Side-chain preferences of a minibinder against an Mce-associated membrane protein

A tryptophan on a β-strand marks the site studied here, on an Mce-associated membrane protein from Streptomycetaceae. Around it lay methionine-bearing loops and acidic strand residues. The binder was a 63-residue miniprotein. All structures and effects were computed from models of the interface, and none was measured by experiment.

Target sequence: MGVRRSWKAVALGVAAVAAVAGGGWWWWNTPRYDVPMPSAAAEPGGVVRAYMRALDAHDVATARALSTSSHRAVTGSWLADTSGMKALTVSAPITEGSEVQVPVTFDLHQHWWTEDPSMPPGHHDWSYILVRQHGRWLIQDEGMG

Starting binder sequence: GVIRGDDYFEFRKHEPDLFKGIYTPEVIAFRERMRKKYSKEDIRRFLEKNGLSEDQINDFLNR

A model of the two together, with the target as the first chain:
């Protein structure tokens, strides 16, 4: 007969994997601080400020709720990489047909484990592109310009 | 216009090659997509903001 499998060792292995998975899930779903969801009537600038605050806070629920379904993957990438988004400025909206551009600036902080980040840490000029869906403004896209 | 985020992020992947004047097939493909999608003025302004020289910008736009 082969060596009996130690199920204390198996149980410890399963518990360690569950603890790592549970710790990861908890970290992802626990904001550093809660960001109040803006009202449905919020103007584009208010939506953008709340979105940027949600990225800073790692407030997954708020950041996703302020994103269109097509933008949520990009929001997820920001949430994964961003350890802080500071010194926020939000400029007057620019209407372009059914879309609204909101120019912003921020100081970007990234996690120490982020390798080859798509955007380097430091000061950035950026814009969010919003569309109106179901009576509220949502982040549809973003870019430089 | 706004240079959309996916294109900015792809630019970041190619930025070292662009500063060196190295045009791999991937860089060439990126340039062609950008030239189809954006005006030369928007691309120039974007590249200026990202620190490319006038010669590097002209190579991107015209070569």
């Amino acid at each position: 007969m082969g060596v009996r499998r130690s199920w204390k060792a198996v149980a410890l292995g399963v518990a360690a994997v569950a603890a790592v998975a549970g710790g990861g899930w908890w970290w992802w779903n626990t904001p550093r601080y809660d960001v109040p969801m803006p009202s449905a009537a919020a103007e584009p600038g208010g939506v953008v400020r709340a979105y940027m605050r949600a990225l800073d806070a790692h407030d997954v629920a708020t950041a996703r709720a302020l994103s269109t379904s097509s933008h949520r993957a990009v929001t997820g990438s920001w949430l994964a990489d961003t350890s802080g988004m500071k010194a926020l400025t939000v400029s007057a909206p620019i209407t372009e047909g059914s879309e609204v551009q909101v120019p912003v600036t921020f100081d970007l902080h990234q996690h120490w484990w982020t390798e080859d980040p798509s955007m380097p840490p430091g000061h950035h000029d950026w814009s969010y592109i919003l569309v109106r869906q179901h009576g509220r403004w949502l982040i549809q896209d973003e870019g430089m310009g | 216009g706004v240079i959309r985020g996916d294109d900015y992020f792809e630019f970041r992947k190619h930025e070292p090659d662009l500063f060196k004047g190295i045009y791999t097939p991937e860089v060439i493909a990126f340039r062609e997509r950008m030239r189809k999608k954006y005006s030369k003025e928007d691309i120039r302004r974007f590249l200026e903001k990202n620190g490319l020289s006038e010669d590097q910008i002209n190579d991107f736009l015209n070569r």

The binder met the target through its N-terminal loop and first helix, which reached the tryptophan, W126, and through its third helix, which lay against target M144. Each round applied swaps to the template, meaning the best design so far, and was judged against it. Residues numbered up to 63 below belong to the binder, and higher numbers to the target.

1. The first round, D6K+D17K, reversed two charges in the first helix, where neither aspartate had lasting contact with the target. Introducing these swaps left the predicted affinity essentially unchanged. The lysines found no partners either, which probably explained the indifference, and the starting design remained the template.

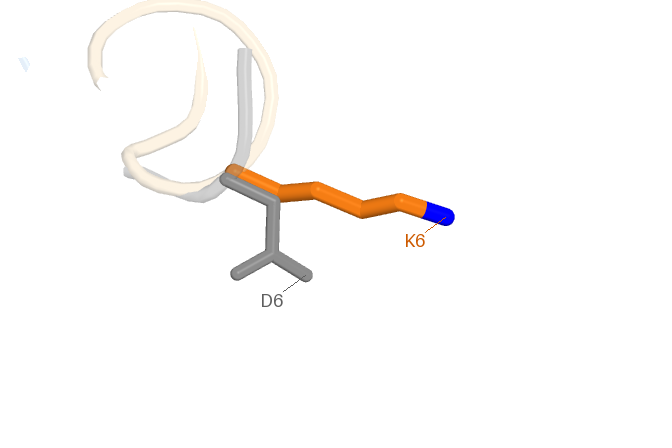
D6K, with no target residue near enough to draw; close-ups show old side chains in gray, new ones in orange and target residues in blue. In every panel, a dashed line is a polar contact in that particular model; only those that persist from model to model count as bonds in the text.

2. G5Y+Y8F altered the start of the first helix. G5 had formed only a backbone hydrogen bond with target E142, while Y8 rested against M119, W126 and M144. The modelled hold on the target became far tighter, and the variant became the template. Y5 kept the backbone bond and added side-chain contact with V74 and E142, and F8 retained the tyrosine's partners. Elsewhere, R4 gained I129 and R12 lost P120. The new ring probably covered surface that glycine had left bare, although removing the hydroxyl at position 8 may also have suited its nonpolar neighbors.

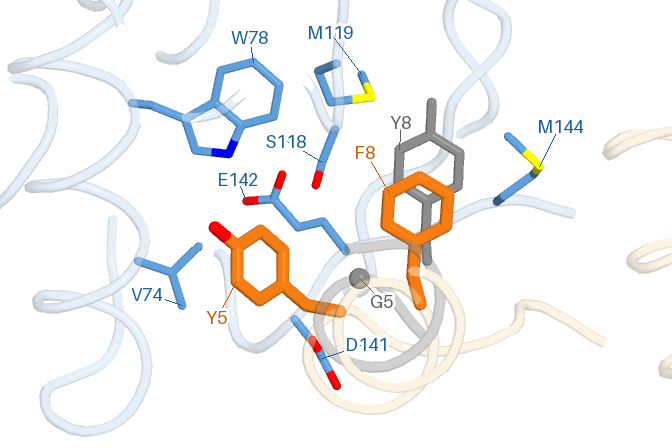
G5Y+Y8F among target V74, W78, M119, E142 and M144.

3. V2S+R4V changed the N-terminal loop. V2 had nestled against target Q101, S127, I129 and G143, while R4 formed salt bridges with E99 and D141 and leaned on I129. The variant was predicted to bind far less favorably than the template. No reliable placement emerged, so its contacts could not be read. The loop had lost both a nonpolar side chain and a positive charge, and either could have mattered.

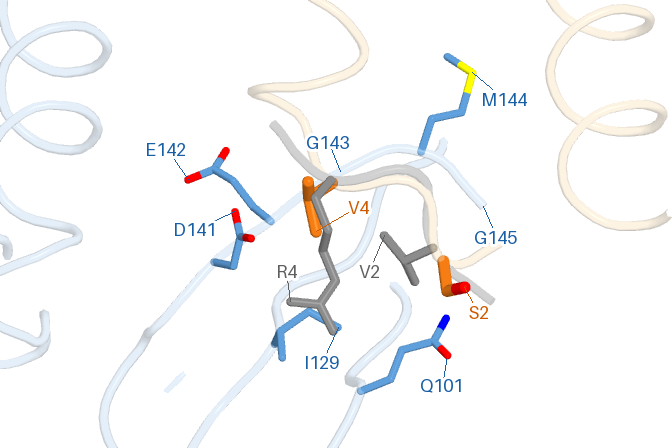
V2S+R4V laid onto the template's pose, near target Q101, I129, D141 and G143.

4. R4F+N50M replaced the arginine bridging target E99 and D141, together with a third-helix asparagine that grazed M144. The pair was predicted to decrease affinity greatly. F4 still lay against I129 and D141 but could form no salt bridge, and M50 made no persistent contact. V2 slipped from S127 and I129, and a new bridge from K49 to target D125 did not compensate. Bulk without charge appeared to be a poor match for the acidic patch.

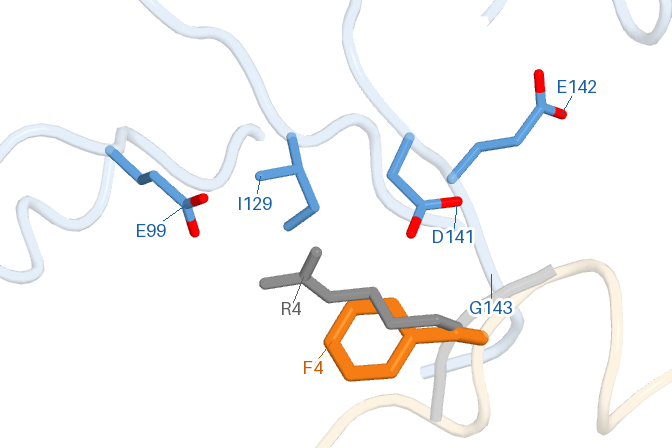
R4F beside target E99, I129 and D141.

5. In R4N+K49V, the same arginine gave way to a short amide, and K49, which lay along target M144 in the third helix, became valine. The computed hold was far looser, and the binder could not be positioned with confidence. Asparagine lacked the reach and charge to pair with E99 and D141 as arginine did, a plausible cause that could not be separated from the loss of K49.

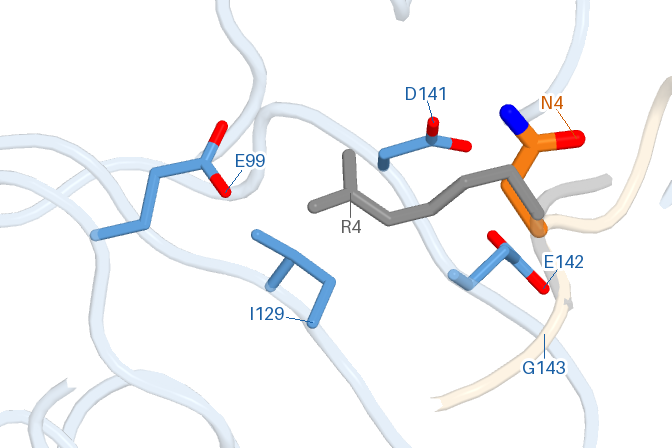
R4N superimposed on the template's pose, near target E99, I129 and D141.

6. V2K+R4Y put a charge where valine had met target Q101, S127, I129 and G143, and a ring where arginine had met E99 and D141. Modelled binding was much less favorable, again without a dependable pose. Moving the positive charge along the loop did not appear to substitute for R4, and lysine may itself have been ill suited to the valine's niche.

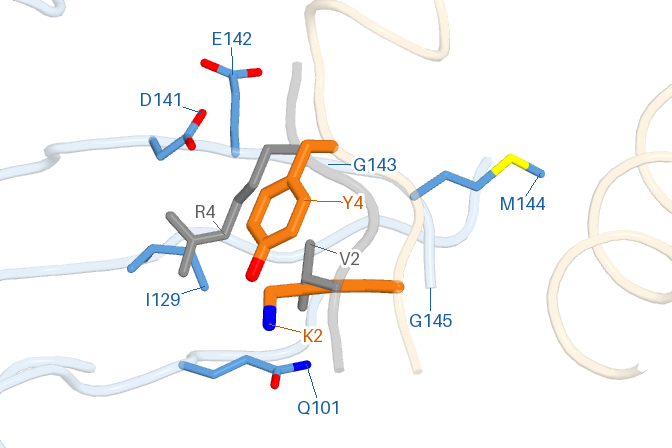
V2K+R4Y near target Q101, I129, D141 and G143.

7. F9R+F19L replaced two phenylalanines of the first helix. F9 had rested on target S118, whereas F19 made no sustained contact. These swaps increased the predicted affinity, and both were carried into the template. R9 formed a salt bridge with D116 and a hydrogen bond to S118, while L19 stayed off the interface. A polar side chain probably suited this polar stretch of loop better than a bare ring, though an indirect effect of L19 was not excluded.

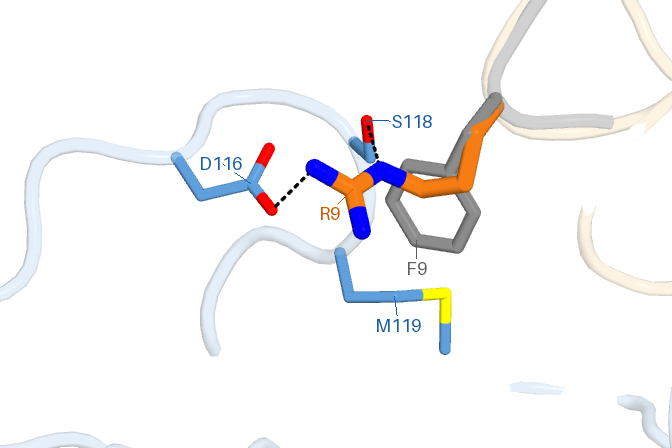
F9R with target D116, S118 and M119.

8. R4M+F8M replaced the arginine paired with target E99 and D141 and the ring that now sat against S118, M119 and W126. The modelled grip loosened sharply. M4 touched I129 and D141 without salt bridges, and M8 met W126 and M144 but not S118 or M119. Y5 picked up M119, while V2 lost I129 and R12 lost its hydrogen bond to the S118 backbone. Flexible methionine seemed to reproduce neither the charge at one position nor the flat face at the other.

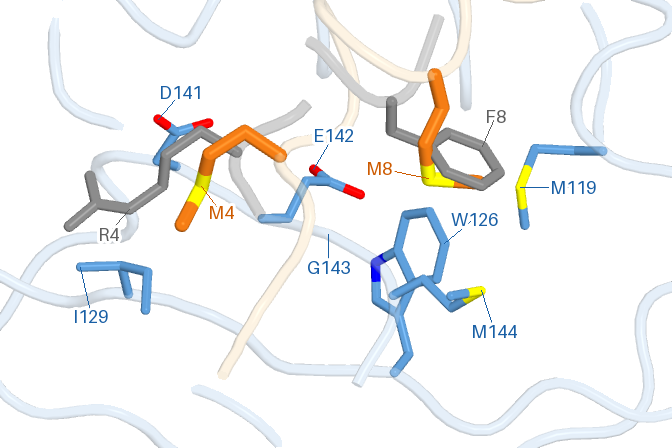
R4M+F8M among target M119, W126, I129, D141 and M144.

9. F8L+N50D exchanged the ring lying against target S118, M119 and W126 for leucine, and made acidic the asparagine at the edge of M144. This variant was predicted to bind less favorably than the template. L8 reached only W126 and D50 had no stable partner, although K49 gained a salt bridge to D125. Leucine was probably too small to span the tryptophan and the adjacent loop, but the added charge may have contributed.

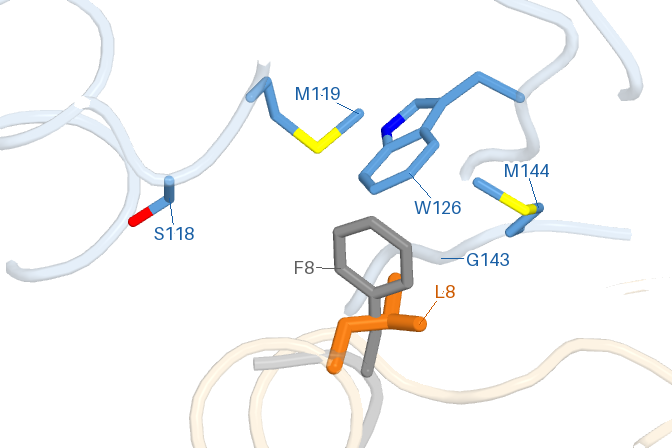
F8L near target S118, M119 and W126.

10. F8T+R12T shortened two first-helix side chains: F8, against target S118, M119 and W126, and R12, which touched S118 and hydrogen-bonded to its backbone. Predicted affinity decreased. T8 only brushed W126, and Y5 lost that residue too. T12 hydrogen-bonded to S118 and touched both it and P117. Since position 12 stayed engaged, the thinner cover over the tryptophan was the likelier cause.

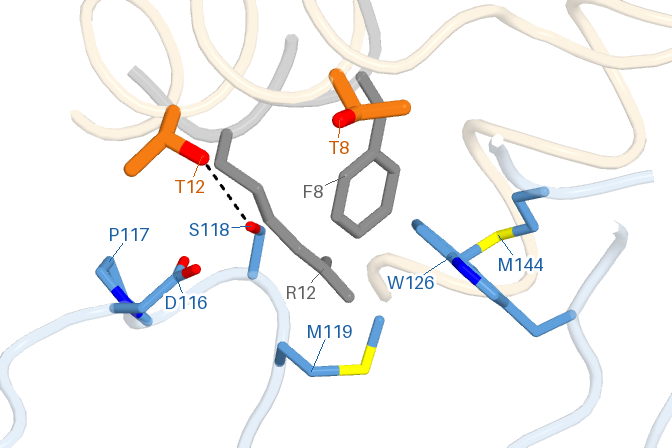
F8T+R12T with target P117, S118, M119 and W126.

11. R12V+N50Q removed the arginine bonded to the backbone of target S118 and lengthened the asparagine that skimmed M144. The computed hold was looser. V12 lay against P117 and S118 without a hydrogen bond, and Q50 settled onto M144. The lost bond may have outweighed the added packing, though neither swap was tested alone.

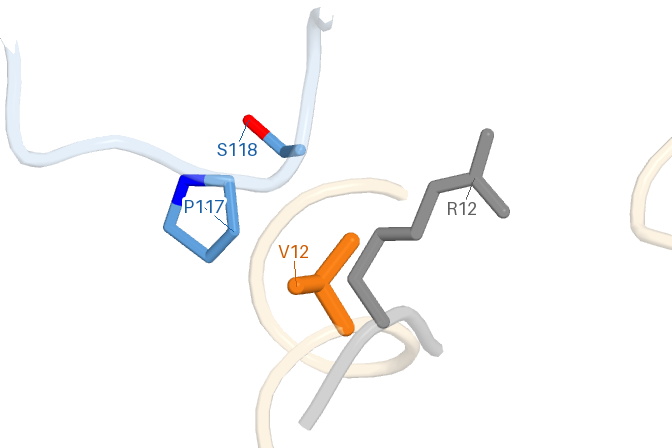
R12V beside target P117 and S118.

12. I3Y+F46Y concerned the residues around target M144. I3, in the N-terminal loop, shared a backbone hydrogen bond with it, and F46, in the third helix, pressed against it. The variant was computed to bind far less favorably. Y3 kept the bond and touched M144, as did N50, but Y46 made only glancing contact with M144 and G145. R4 also lost I129, and R12 its packing against S118. The larger side chains may have crowded the methionine and shifted the binder.

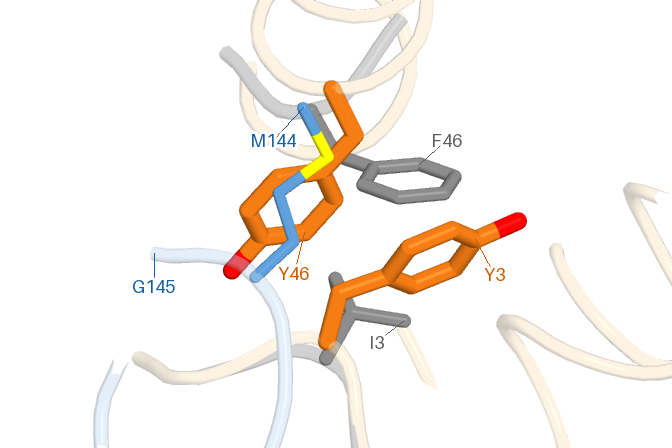
I3Y+F46Y around target M144 and G145.

13. R9Y+K49S replaced the arginine linked to target D116 and S118 and the lysine lying along M144. The swaps lowered the predicted affinity. Y9 touched and hydrogen-bonded to S118 but made no salt bridge, S49 scarcely reached M144, and R12 no longer packed against S118. Either the return of a ring to position 9 or the shortened side chain at 49 could have been responsible.

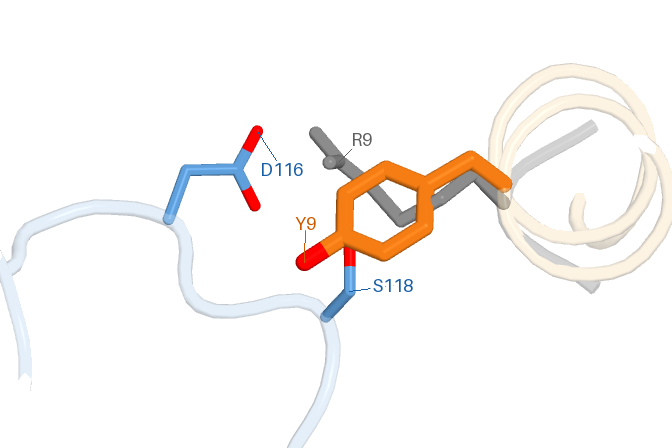
R9Y beside target D116 and S118.

14. Y5Q+F8L removed both rings adjoining target W126. Y5 had also touched V74 and E142, and F8 had touched S118 and M119. The modelled hold was far looser. Q5 kept W126, E142 and the backbone bond but lost V74, while L8 met W126 and M144. F8L had cost less when paired with N50D in round 9, which suggested that the tyrosine and its reach to V74 made a contribution of their own.

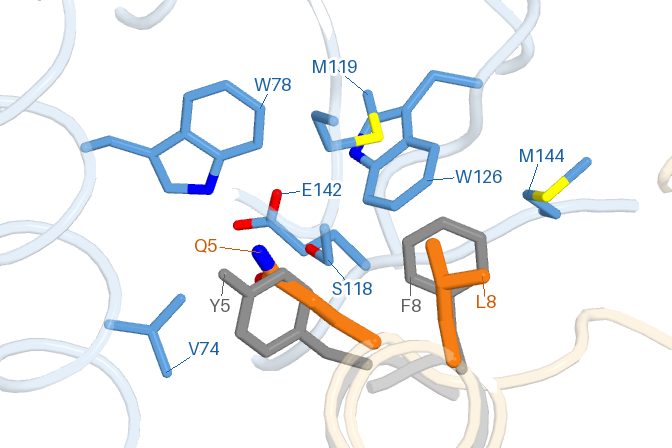
Y5Q+F8L among target V74, W78, M119, W126 and E142.

15. R12Y+K49Q exchanged two basic residues, one bonded to the backbone of target S118 and the other resting on M144. Predicted binding was less favorable than the template's. Y12 touched P117 and S118 without the hydrogen bond, while Q49 preserved contact with M144. The pattern at position 12 resembled that of valine, hinting that packing toward P117 brought little benefit, although the lysine's charge had also gone.

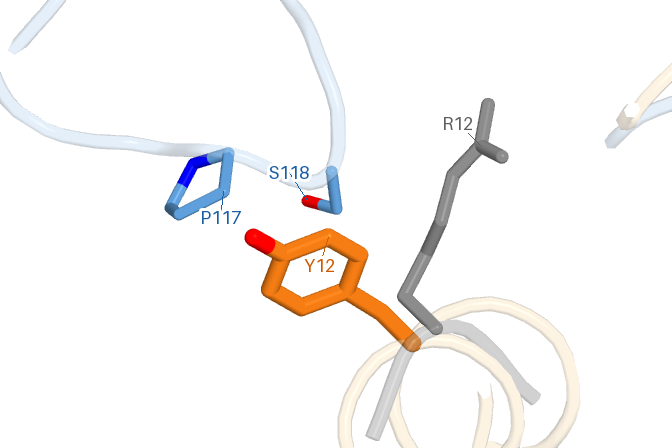
R12Y beside target P117 and S118.

16. R9Q+R12H replaced both arginines at the target's S118 loop. Each had hydrogen-bonded to that serine, and R9 had also paired with D116. Predicted affinity was about the same, and the template was retained. Q9 kept a hydrogen bond to S118, and H12 lay against it. Neither the D116 salt bridge nor the backbone bond from position 12 therefore appeared essential, and their loss alone was unlikely to explain the earlier setbacks. Polar contact with S118 may have sufficed.

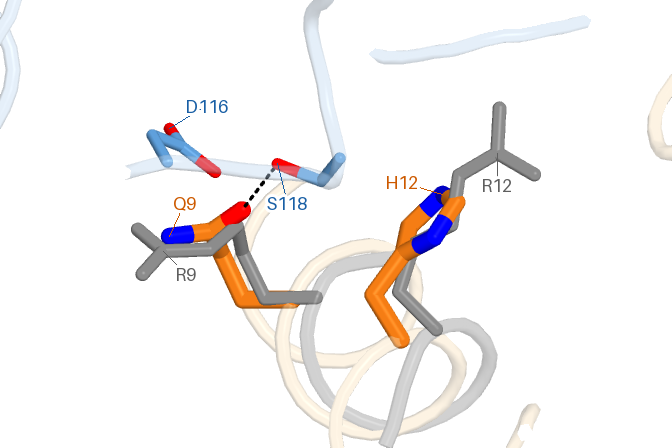
R9Q+R12H with target D116 and S118.

17. R4Y+F8I replaced the arginine bridging target E99 and D141 and the ring against S118, M119 and W126. The computed grip weakened. Y4 touched I129 and D141 without salt bridges, I8 retained M119 and W126, and V2 lost Q101, S127 and I129. Y5 gained S118, and K49 bridged to D125. These gains may have cushioned the loss, but the contacts did not clearly explain why it was milder than with other replacements of R4.

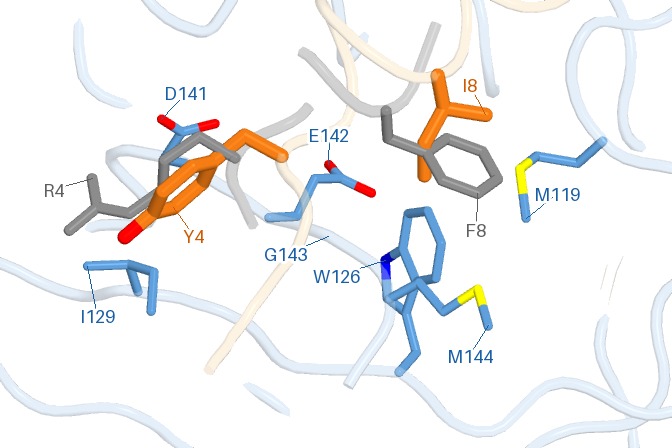
R4Y+F8I among target M119, W126, I129 and D141.

18. R4Q+F8Q placed neutral amides where R4 had paired with target E99 and D141 and F8 had covered M119 and W126. The variant was predicted to bind far less favorably, and no trustworthy arrangement was found. Glutamine presumably supplied neither the charge suited to the acidic patch nor the nonpolar face suited to the tryptophan.

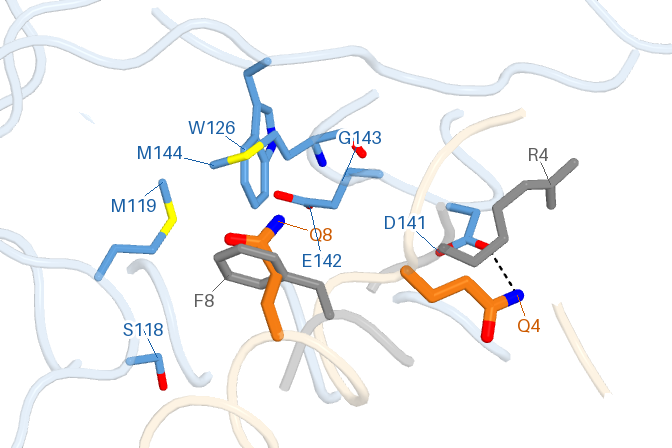
R4Q+F8Q near target M119, W126, D141 and M144.

The best design overall was the template from round 7, carrying G5Y+Y8F+F9R+F19L. Its interface was modelled with confidence, and it was predicted to bind far better than the starting design.

Final binder sequence: GVIRYDDFREFRKHEPDLLKGIYTPEVIAFRERMRKKYSKEDIRRFLEKNGLSEDQINDFLNR

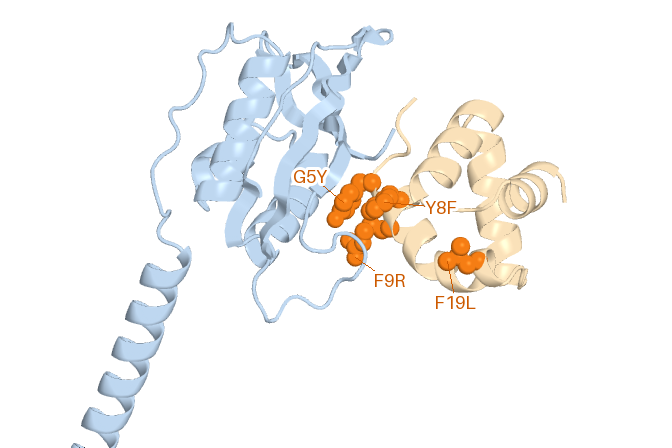
The whole final complex, with the target in pale blue, the binder in pale orange and the side chains that differ from the start as orange spheres.

Because swaps came in pairs, the preferences of single positions remained inferences. The predictions favored aromatic rings at binder positions 5 and 8, with tyrosine spanning target V74, W126 and E142 and phenylalanine covering M119 and W126. They consistently favored arginine at position 4, opposite E99 and D141. Beside it, the best design kept a small nonpolar valine at position 2, and backbone hydrogen bonds from positions 3 and 5 to target M144 and E142.

At the target's S118 loop, the predictions favored polar side chains at binder positions 9 and 12, where a glutamine and histidine pair served about as well as two arginines. Around target M144, they favored retaining the binder's I3, F46 and K49. The changes to avoid, on this computed evidence, were removing the charge at position 4, replacing either ring at 5 or 8 with a nonaromatic side chain, and placing tyrosines at 3 and 46 together.